# Antibody mutations against a bacterial DUF4357 domain-containing protein

The target is a bacterial DUF4357 domain-containing protein: ITDAEGQVLLGNKPENTDSKVIHFTYSIFEATARAVYKPSDGTWTVIAGSTALNRHMVIMDNGVVLRRRRYLAEGRMRLREDGLLEYVQNIVYNSPTTAAQDIVGGARNGWTSWVDSEGNLARIYKPESPVVKPRPRTKNKVAEQATE

The starting Fv, numbered sequentially along each chain: VH: QVQLVQSGAEVKKPGSSVKVSCKASGGKLSGSAIGWVRQAPGQGLEWVGSVIPARDKANYARKFQGRVTITADKSSNIAYMELTSLRFEDTAVYYCAREGTSPDRRSPRGFSDSTFVWGQGTTVTVSS VL: QSALTQPPSASGSPGQSVTISCTGTYNYGGSNNFISWYQQHAGKVPKLMIFEVSGRPSGVPDRFSGSKSGNTASLTVSGLQAEDEADYYCSSSDDDTDKEVFGGGTKLTVL

All structures and outcomes here are model predictions, not measurements, and real binding may differ.

## 1. Heavy-chain I52V and K57R

In CDR-H2, Ile52 packs against target Arg123 and Ile124, and Lys57 against Glu128. The double mutation is predicted to be neutral. Val52 keeps the same partners, and in a shifted pose Arg57 and neighboring Arg55 gain hydrogen bonds to the target backbone, with no net benefit. The starting design remains the current lead.

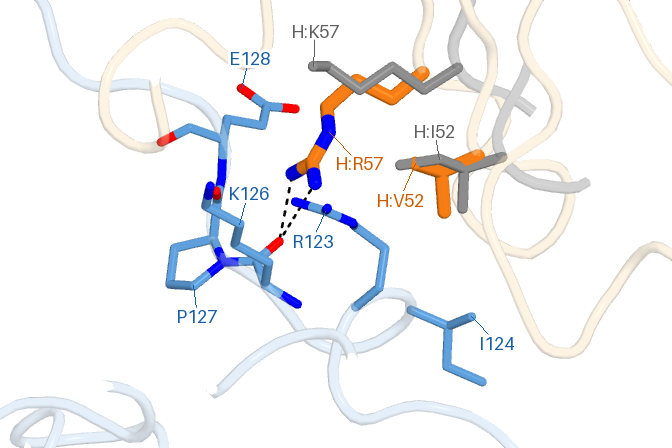
Heavy-chain I52V and K57R near target Arg123, Ile124, Lys126 and Glu128, with old side chains gray, new ones orange and target residues blue. Dashes in these pictures mark polar contacts in a single prediction; the text counts only contacts that most of the models share.

## 2. Heavy-chain S30I and light-chain D98W

Ser30 (CDR-H1) grazes target Asn120 and Ile124, while Asp98 (CDR-L3) forms salt bridges with Arg123 and Lys126. Predicted binding is much weaker, and the model cannot place the antibody reliably. Losing the salt bridges could hurt, but either mutation may be responsible.

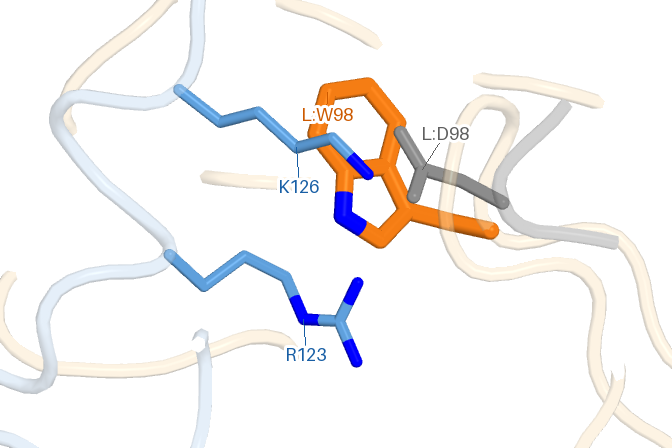
Light-chain D98W with target Arg123 and Lys126.

## 3. Heavy-chain S102T

Ser102 in CDR-H3 makes a backbone-to-backbone hydrogen bond with target Thr112. This mutant scores below the current lead. The pose moves and Thr102 has no stable contact, perhaps because its branched side chain disfavors the loop shape that bond needs.

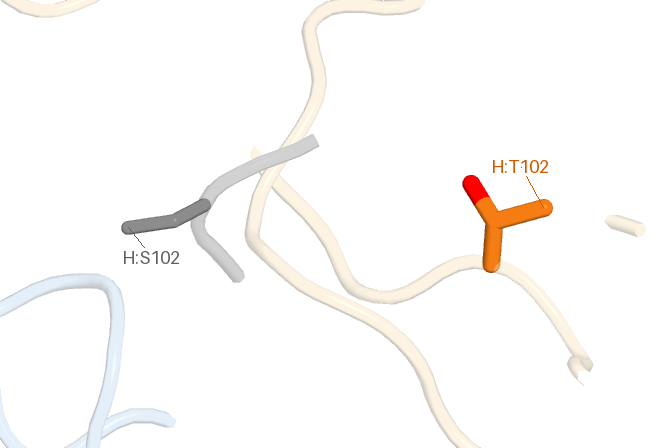
Heavy-chain S102T, with the old binder laid onto the new pose.

## 4. Heavy-chain G31A and D104G

Gly31 (CDR-H1) hydrogen-bonds to target Leu121, backbone to backbone, and Asp104 (CDR-H3) forms a salt bridge with Arg108. The pair is predicted to weaken binding. Ala31 keeps its bond, but the salt bridge disappears and heavy-chain Glu99 and light-chain Phe34 lose packing. The missing charge is a plausible cause, though it is not tested alone.

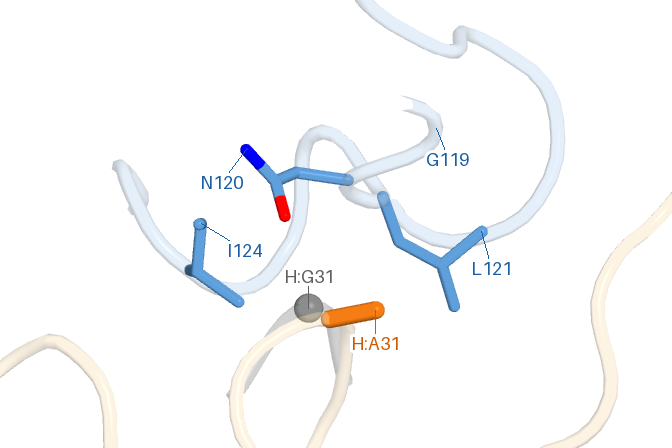
Heavy-chain G31A with target Asn120, Leu121 and Ile124.

## 5. Heavy-chain S102R and light-chain K99Y

Ser102 bonds to the backbone of target Thr112, whereas Lys99 in CDR-L3 has no consistent partner. Together the mutations are predicted to be deleterious, and the pose becomes uncertain. Like threonine, arginine may be too bulky at 102, but K99Y could also contribute.

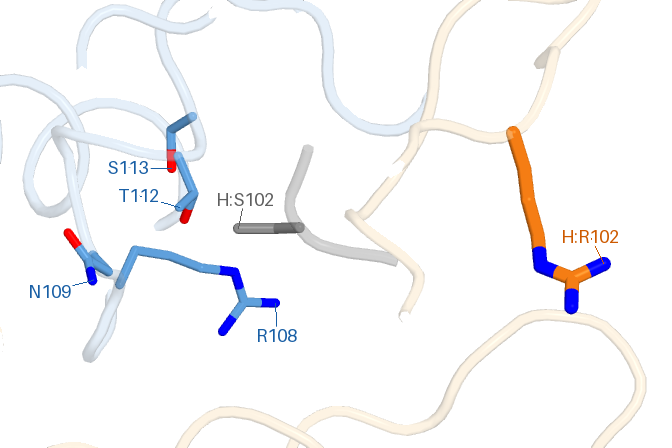
Heavy-chain S102R laid onto the earlier pose, near target Arg108, Asn109 and Thr112.

## 6. Heavy-chain G100S

Gly100 in CDR-H3 only brushes target Thr112 and Leu121. With serine here, predicted binding is weaker. The antibody shifts and Ser100 finds no lasting contact, so glycine's compactness or backbone freedom may be what counts.

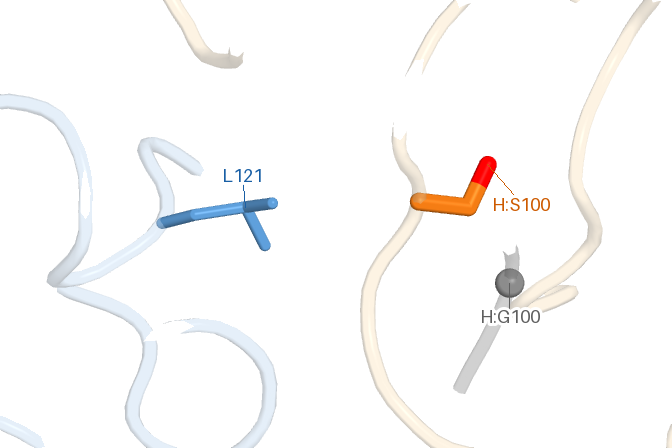
Heavy-chain G100S with target Leu121.

## 7. Heavy-chain S30G

Ser30 makes only glancing contact with target Asn120 and Ile124. The mutant scores far below the current lead and has no dependable pose. Those contacts don't explain so large a drop; serine may help shape CDR-H1. This also shows that mutant 2's decline need not come from D98W.

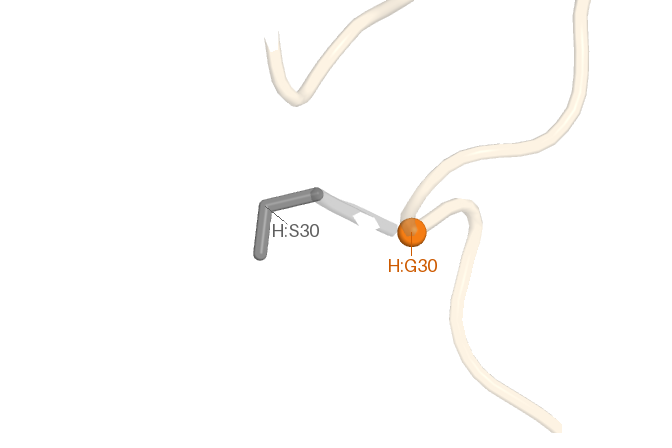
Close-up of heavy-chain S30G.

## 8. Light-chain D95F

Asp95 in CDR-L3 hydrogen-bonds to target Trp111, forms salt bridges with Arg123 and Lys126, and bonds to Lys126 through its backbone. Predicted binding is essentially unchanged, and the current lead stays. Phe95 retains the backbone bond and packs against Asn109, Trp111, Thr112 and Arg123. Light-chain Asp98 loses its bridge to Lys126, while heavy-chain Lys57 gains one to Glu128. The new contacts apparently offset the lost charge pairs.

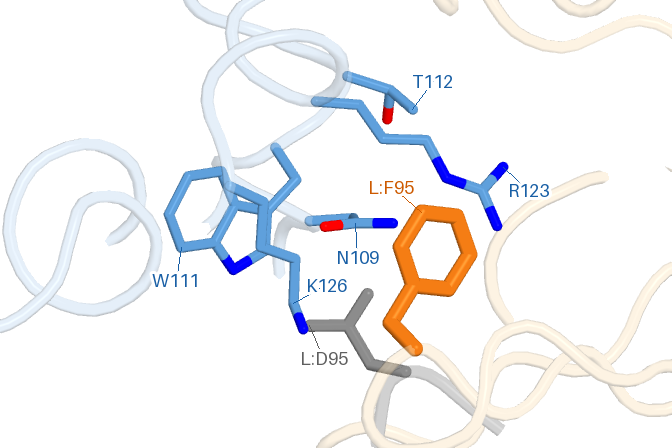
Light-chain D95F with target Asn109, Trp111, Thr112, Arg123 and Lys126.

## 9. Heavy-chain G31Y

Gly31 pairs its backbone with that of target Leu121. Tyrosine is predicted to be deleterious, leaving no trustworthy pose. A large ring probably obstructs the close approach of the two backbones.

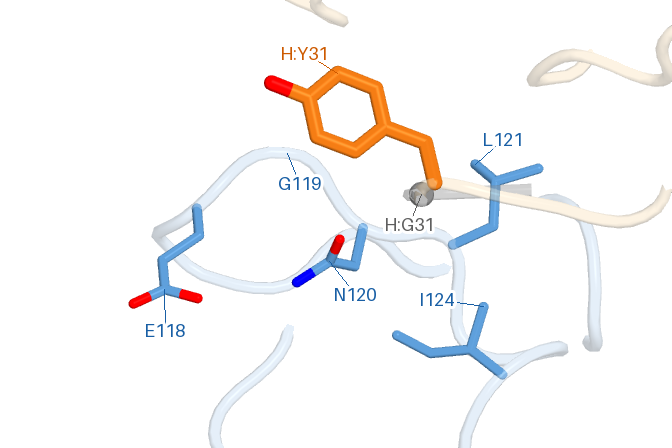
Heavy-chain G31Y with target Glu118, Asn120, Leu121 and Ile124.

## 10. Heavy-chain K28N and R55K

Lys28 (CDR-H1) hydrogen-bonds to target Asn120 and the Glu118 backbone. Arg55 (CDR-H2) packs on Ile124, bonds to the Lys126 backbone and forms a salt bridge with Glu128. This mutant scores below the current lead, and its placement is unclear. Asparagine lacks lysine's reach, and lysine lacks arginine's broad hydrogen-bonding group; either loss could matter.

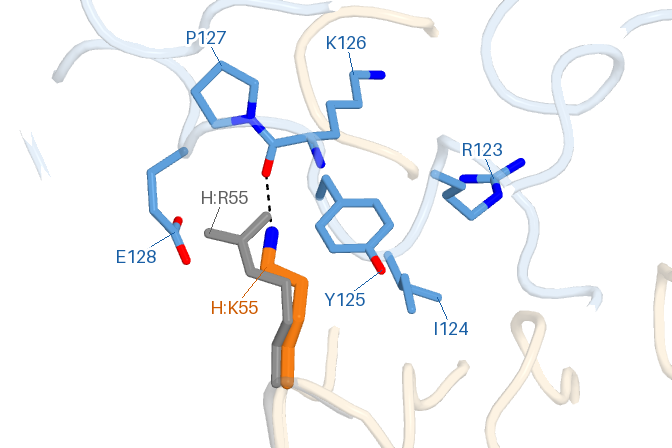
Heavy-chain R55K with target Ile124, Lys126 and Glu128.

## 11. Heavy-chain G31L

Gly31's contact is again the backbone bond to target Leu121. Leucine is predicted to weaken binding, and the model settles on no pose. All three mutants that add a side chain here fare worse, suggesting little spare room, although G31A came paired with another mutation.

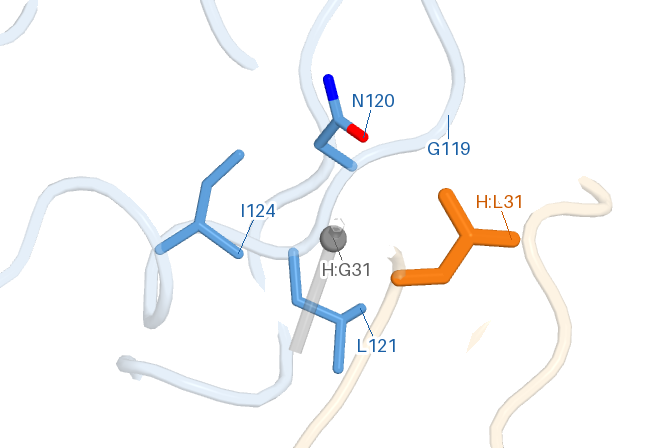
Heavy-chain G31L with target Asn120, Leu121 and Ile124.

## 12. Heavy-chain S30D and E99L

Ser30 lightly touches target Asn120 and Ile124. Glu99 in CDR-H3 packs against Thr112, Leu121 and Arg123, forming a salt bridge with the last. Predicted binding is far weaker, with no reliable pose. Leucine cannot pair with a charge, but replacing Ser30 can be costly by itself, so the cause is ambiguous.

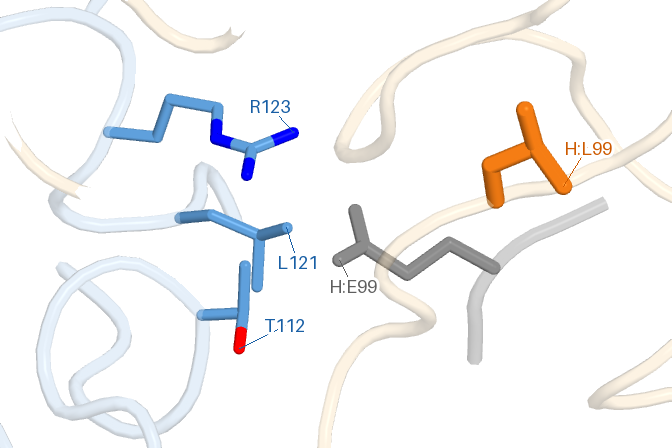
Heavy-chain E99L with target Thr112, Leu121 and Arg123.

## 13. Heavy-chain P103N

Pro103 in CDR-H3 has no persistent target contact. The mutation is predicted to strengthen binding greatly, and this mutant becomes the current lead. In a shifted pose, Asn103 hydrogen-bonds to the backbones of target Thr25, Ser27 and Ser113 and packs on Tyr26 and Val115. Heavy-chain Ser102 gains a bond to Tyr26, and Asp104 pairs its backbone with Ser27.

Thr25 to Ser27 lie in a strand. Asparagine's amide can both donate and accept hydrogen bonds, and removing proline frees the backbone, which probably lets the loop settle against that strand.

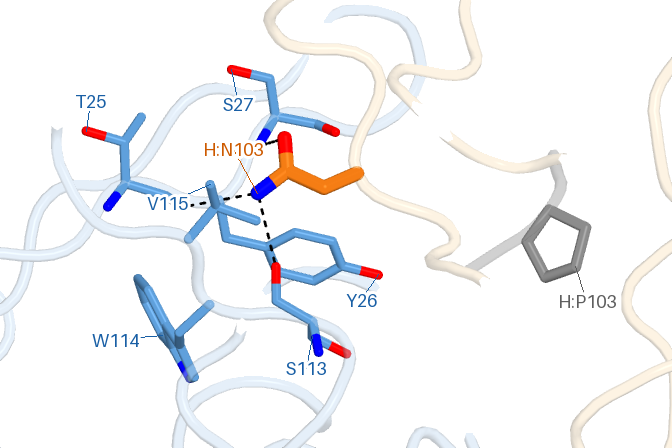
Heavy-chain P103N with target Thr25, Tyr26, Ser27, Ser113 and Val115, the old binder laid onto the new pose.

## 14. Heavy-chain E99G

In the current lead, Glu99 packs on target Leu121 and Arg123 and keeps its salt bridge to Arg123. Glycine scores far below it, and the pose is no longer well defined. This single mutation suggests that the acid and its packing anchor the interface, consistent with mutant 12.

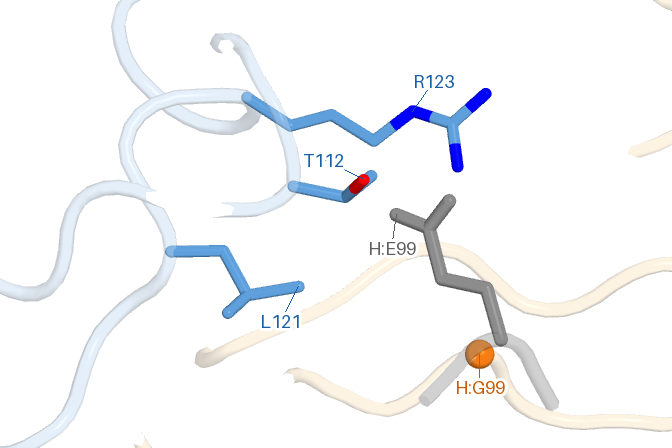
Heavy-chain E99G with target Thr112, Leu121 and Arg123.

## 15. Heavy-chain S32R and light-chain D95E

Ser32 (CDR-H1) packs on target Leu121, and Asp95 now holds Lys126 through a salt bridge and a backbone bond. The pair is predicted to be beneficial and joins P103N in the current lead.

Arg32 still packs on Leu121. Glu95 keeps the backbone bond but trades the salt bridge for a hydrogen bond to Thr97 and packing on Trp111. As the pose shifts, heavy-chain Ser102 gains a bond to Arg108 and Lys28 loses its bond to Asn120. Glutamate's extra reach may help, but neither mutation can be credited separately.

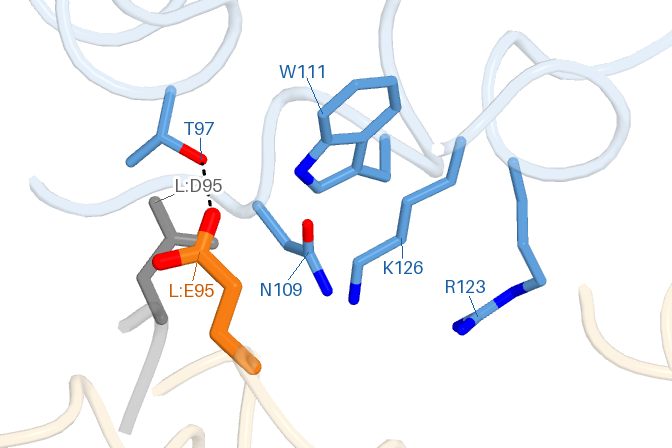
Light-chain D95E with target Thr97, Trp111, Arg123 and Lys126.

## 16. Light-chain F34K

Phe34 in CDR-L1 packs against target Arg108 and Asn109. Predicted binding is weaker with lysine. Lys34 keeps only the Asn109 packing and sits near the like charge of Arg123, a likely source of repulsion. Heavy-chain Ile52 loses its packing and light-chain Glu95 its bond to Thr97, which new hydrogen bonds elsewhere evidently do not make up for.

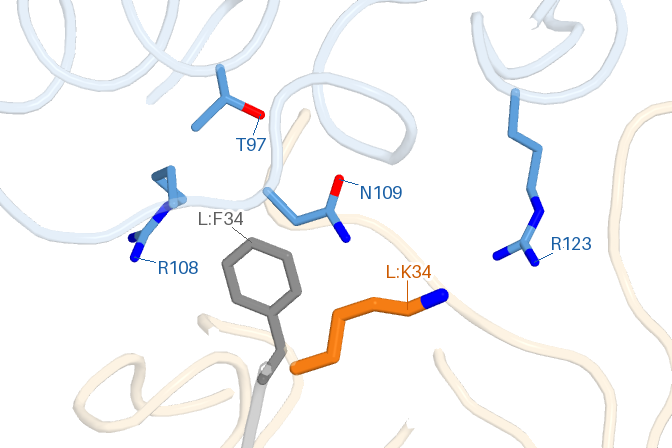
Light-chain F34K with target Thr97, Arg108, Asn109 and Arg123.

## What the predictions favor

The best design is mutant 15, carrying heavy-chain S32R and P103N and light-chain D95E. It scores far above the start and has a confidently modelled interface.

Its sequence: VH: QVQLVQSGAEVKKPGSSVKVSCKASGGKLSGRAIGWVRQAPGQGLEWVGSVIPARDKANYARKFQGRVTITADKSSNIAYMELTSLRFEDTAVYYCAREGTSNDRRSPRGFSDSTFVWGQGTTVTVSS VL: QSALTQPPSASGSPGQSVTISCTGTYNYGGSNNFISWYQQHAGKVPKLMIFEVSGRPSGVPDRFSGSKSGNTASLTVSGLQAEDEADYYCSSSDEDTDKEVFGGGTKLTVL

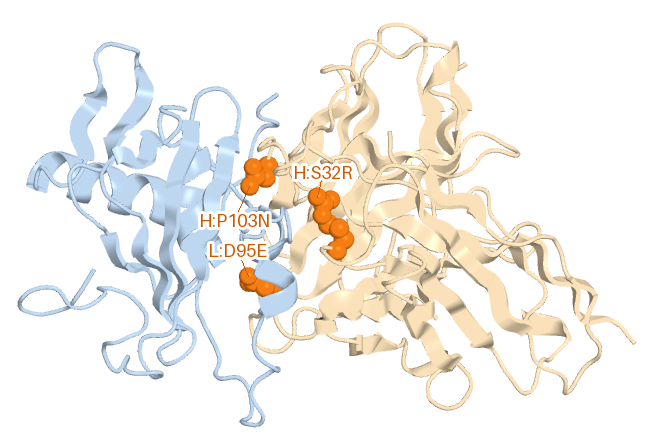
The final complex, with the target pale blue, the antibody pale orange and the changed side chains as orange spheres.

The predictions favor acids facing the target's basic residues: heavy-chain Glu99 at Arg123, light-chain Asp98 at Arg123 and Lys126, and light-chain Glu52 at Arg108. Of these, only Glu99 is tested alone. Light-chain position 95 is more permissive, and its backbone bond to Lys126 survives with aspartate, phenylalanine or glutamate.

The largest predicted gain comes from asparagine at heavy-chain 103, hydrogen-bonding to the target's strand at Thr25 and Ser27. Packing completes the interface, with heavy-chain Ile52, Ala54 and Arg55 around the helical Ile124, and light-chain Phe34 against Arg108 and Asn109.

In the heavy chain, the predictions favor keeping Ser30, the glycines at 31 and 100, and a small residue at 102, even where direct contact is sparse. They argue against adding bulk at those positions, removing the acid at heavy-chain 99, or placing a positive charge at light-chain 34, close to target Arg123.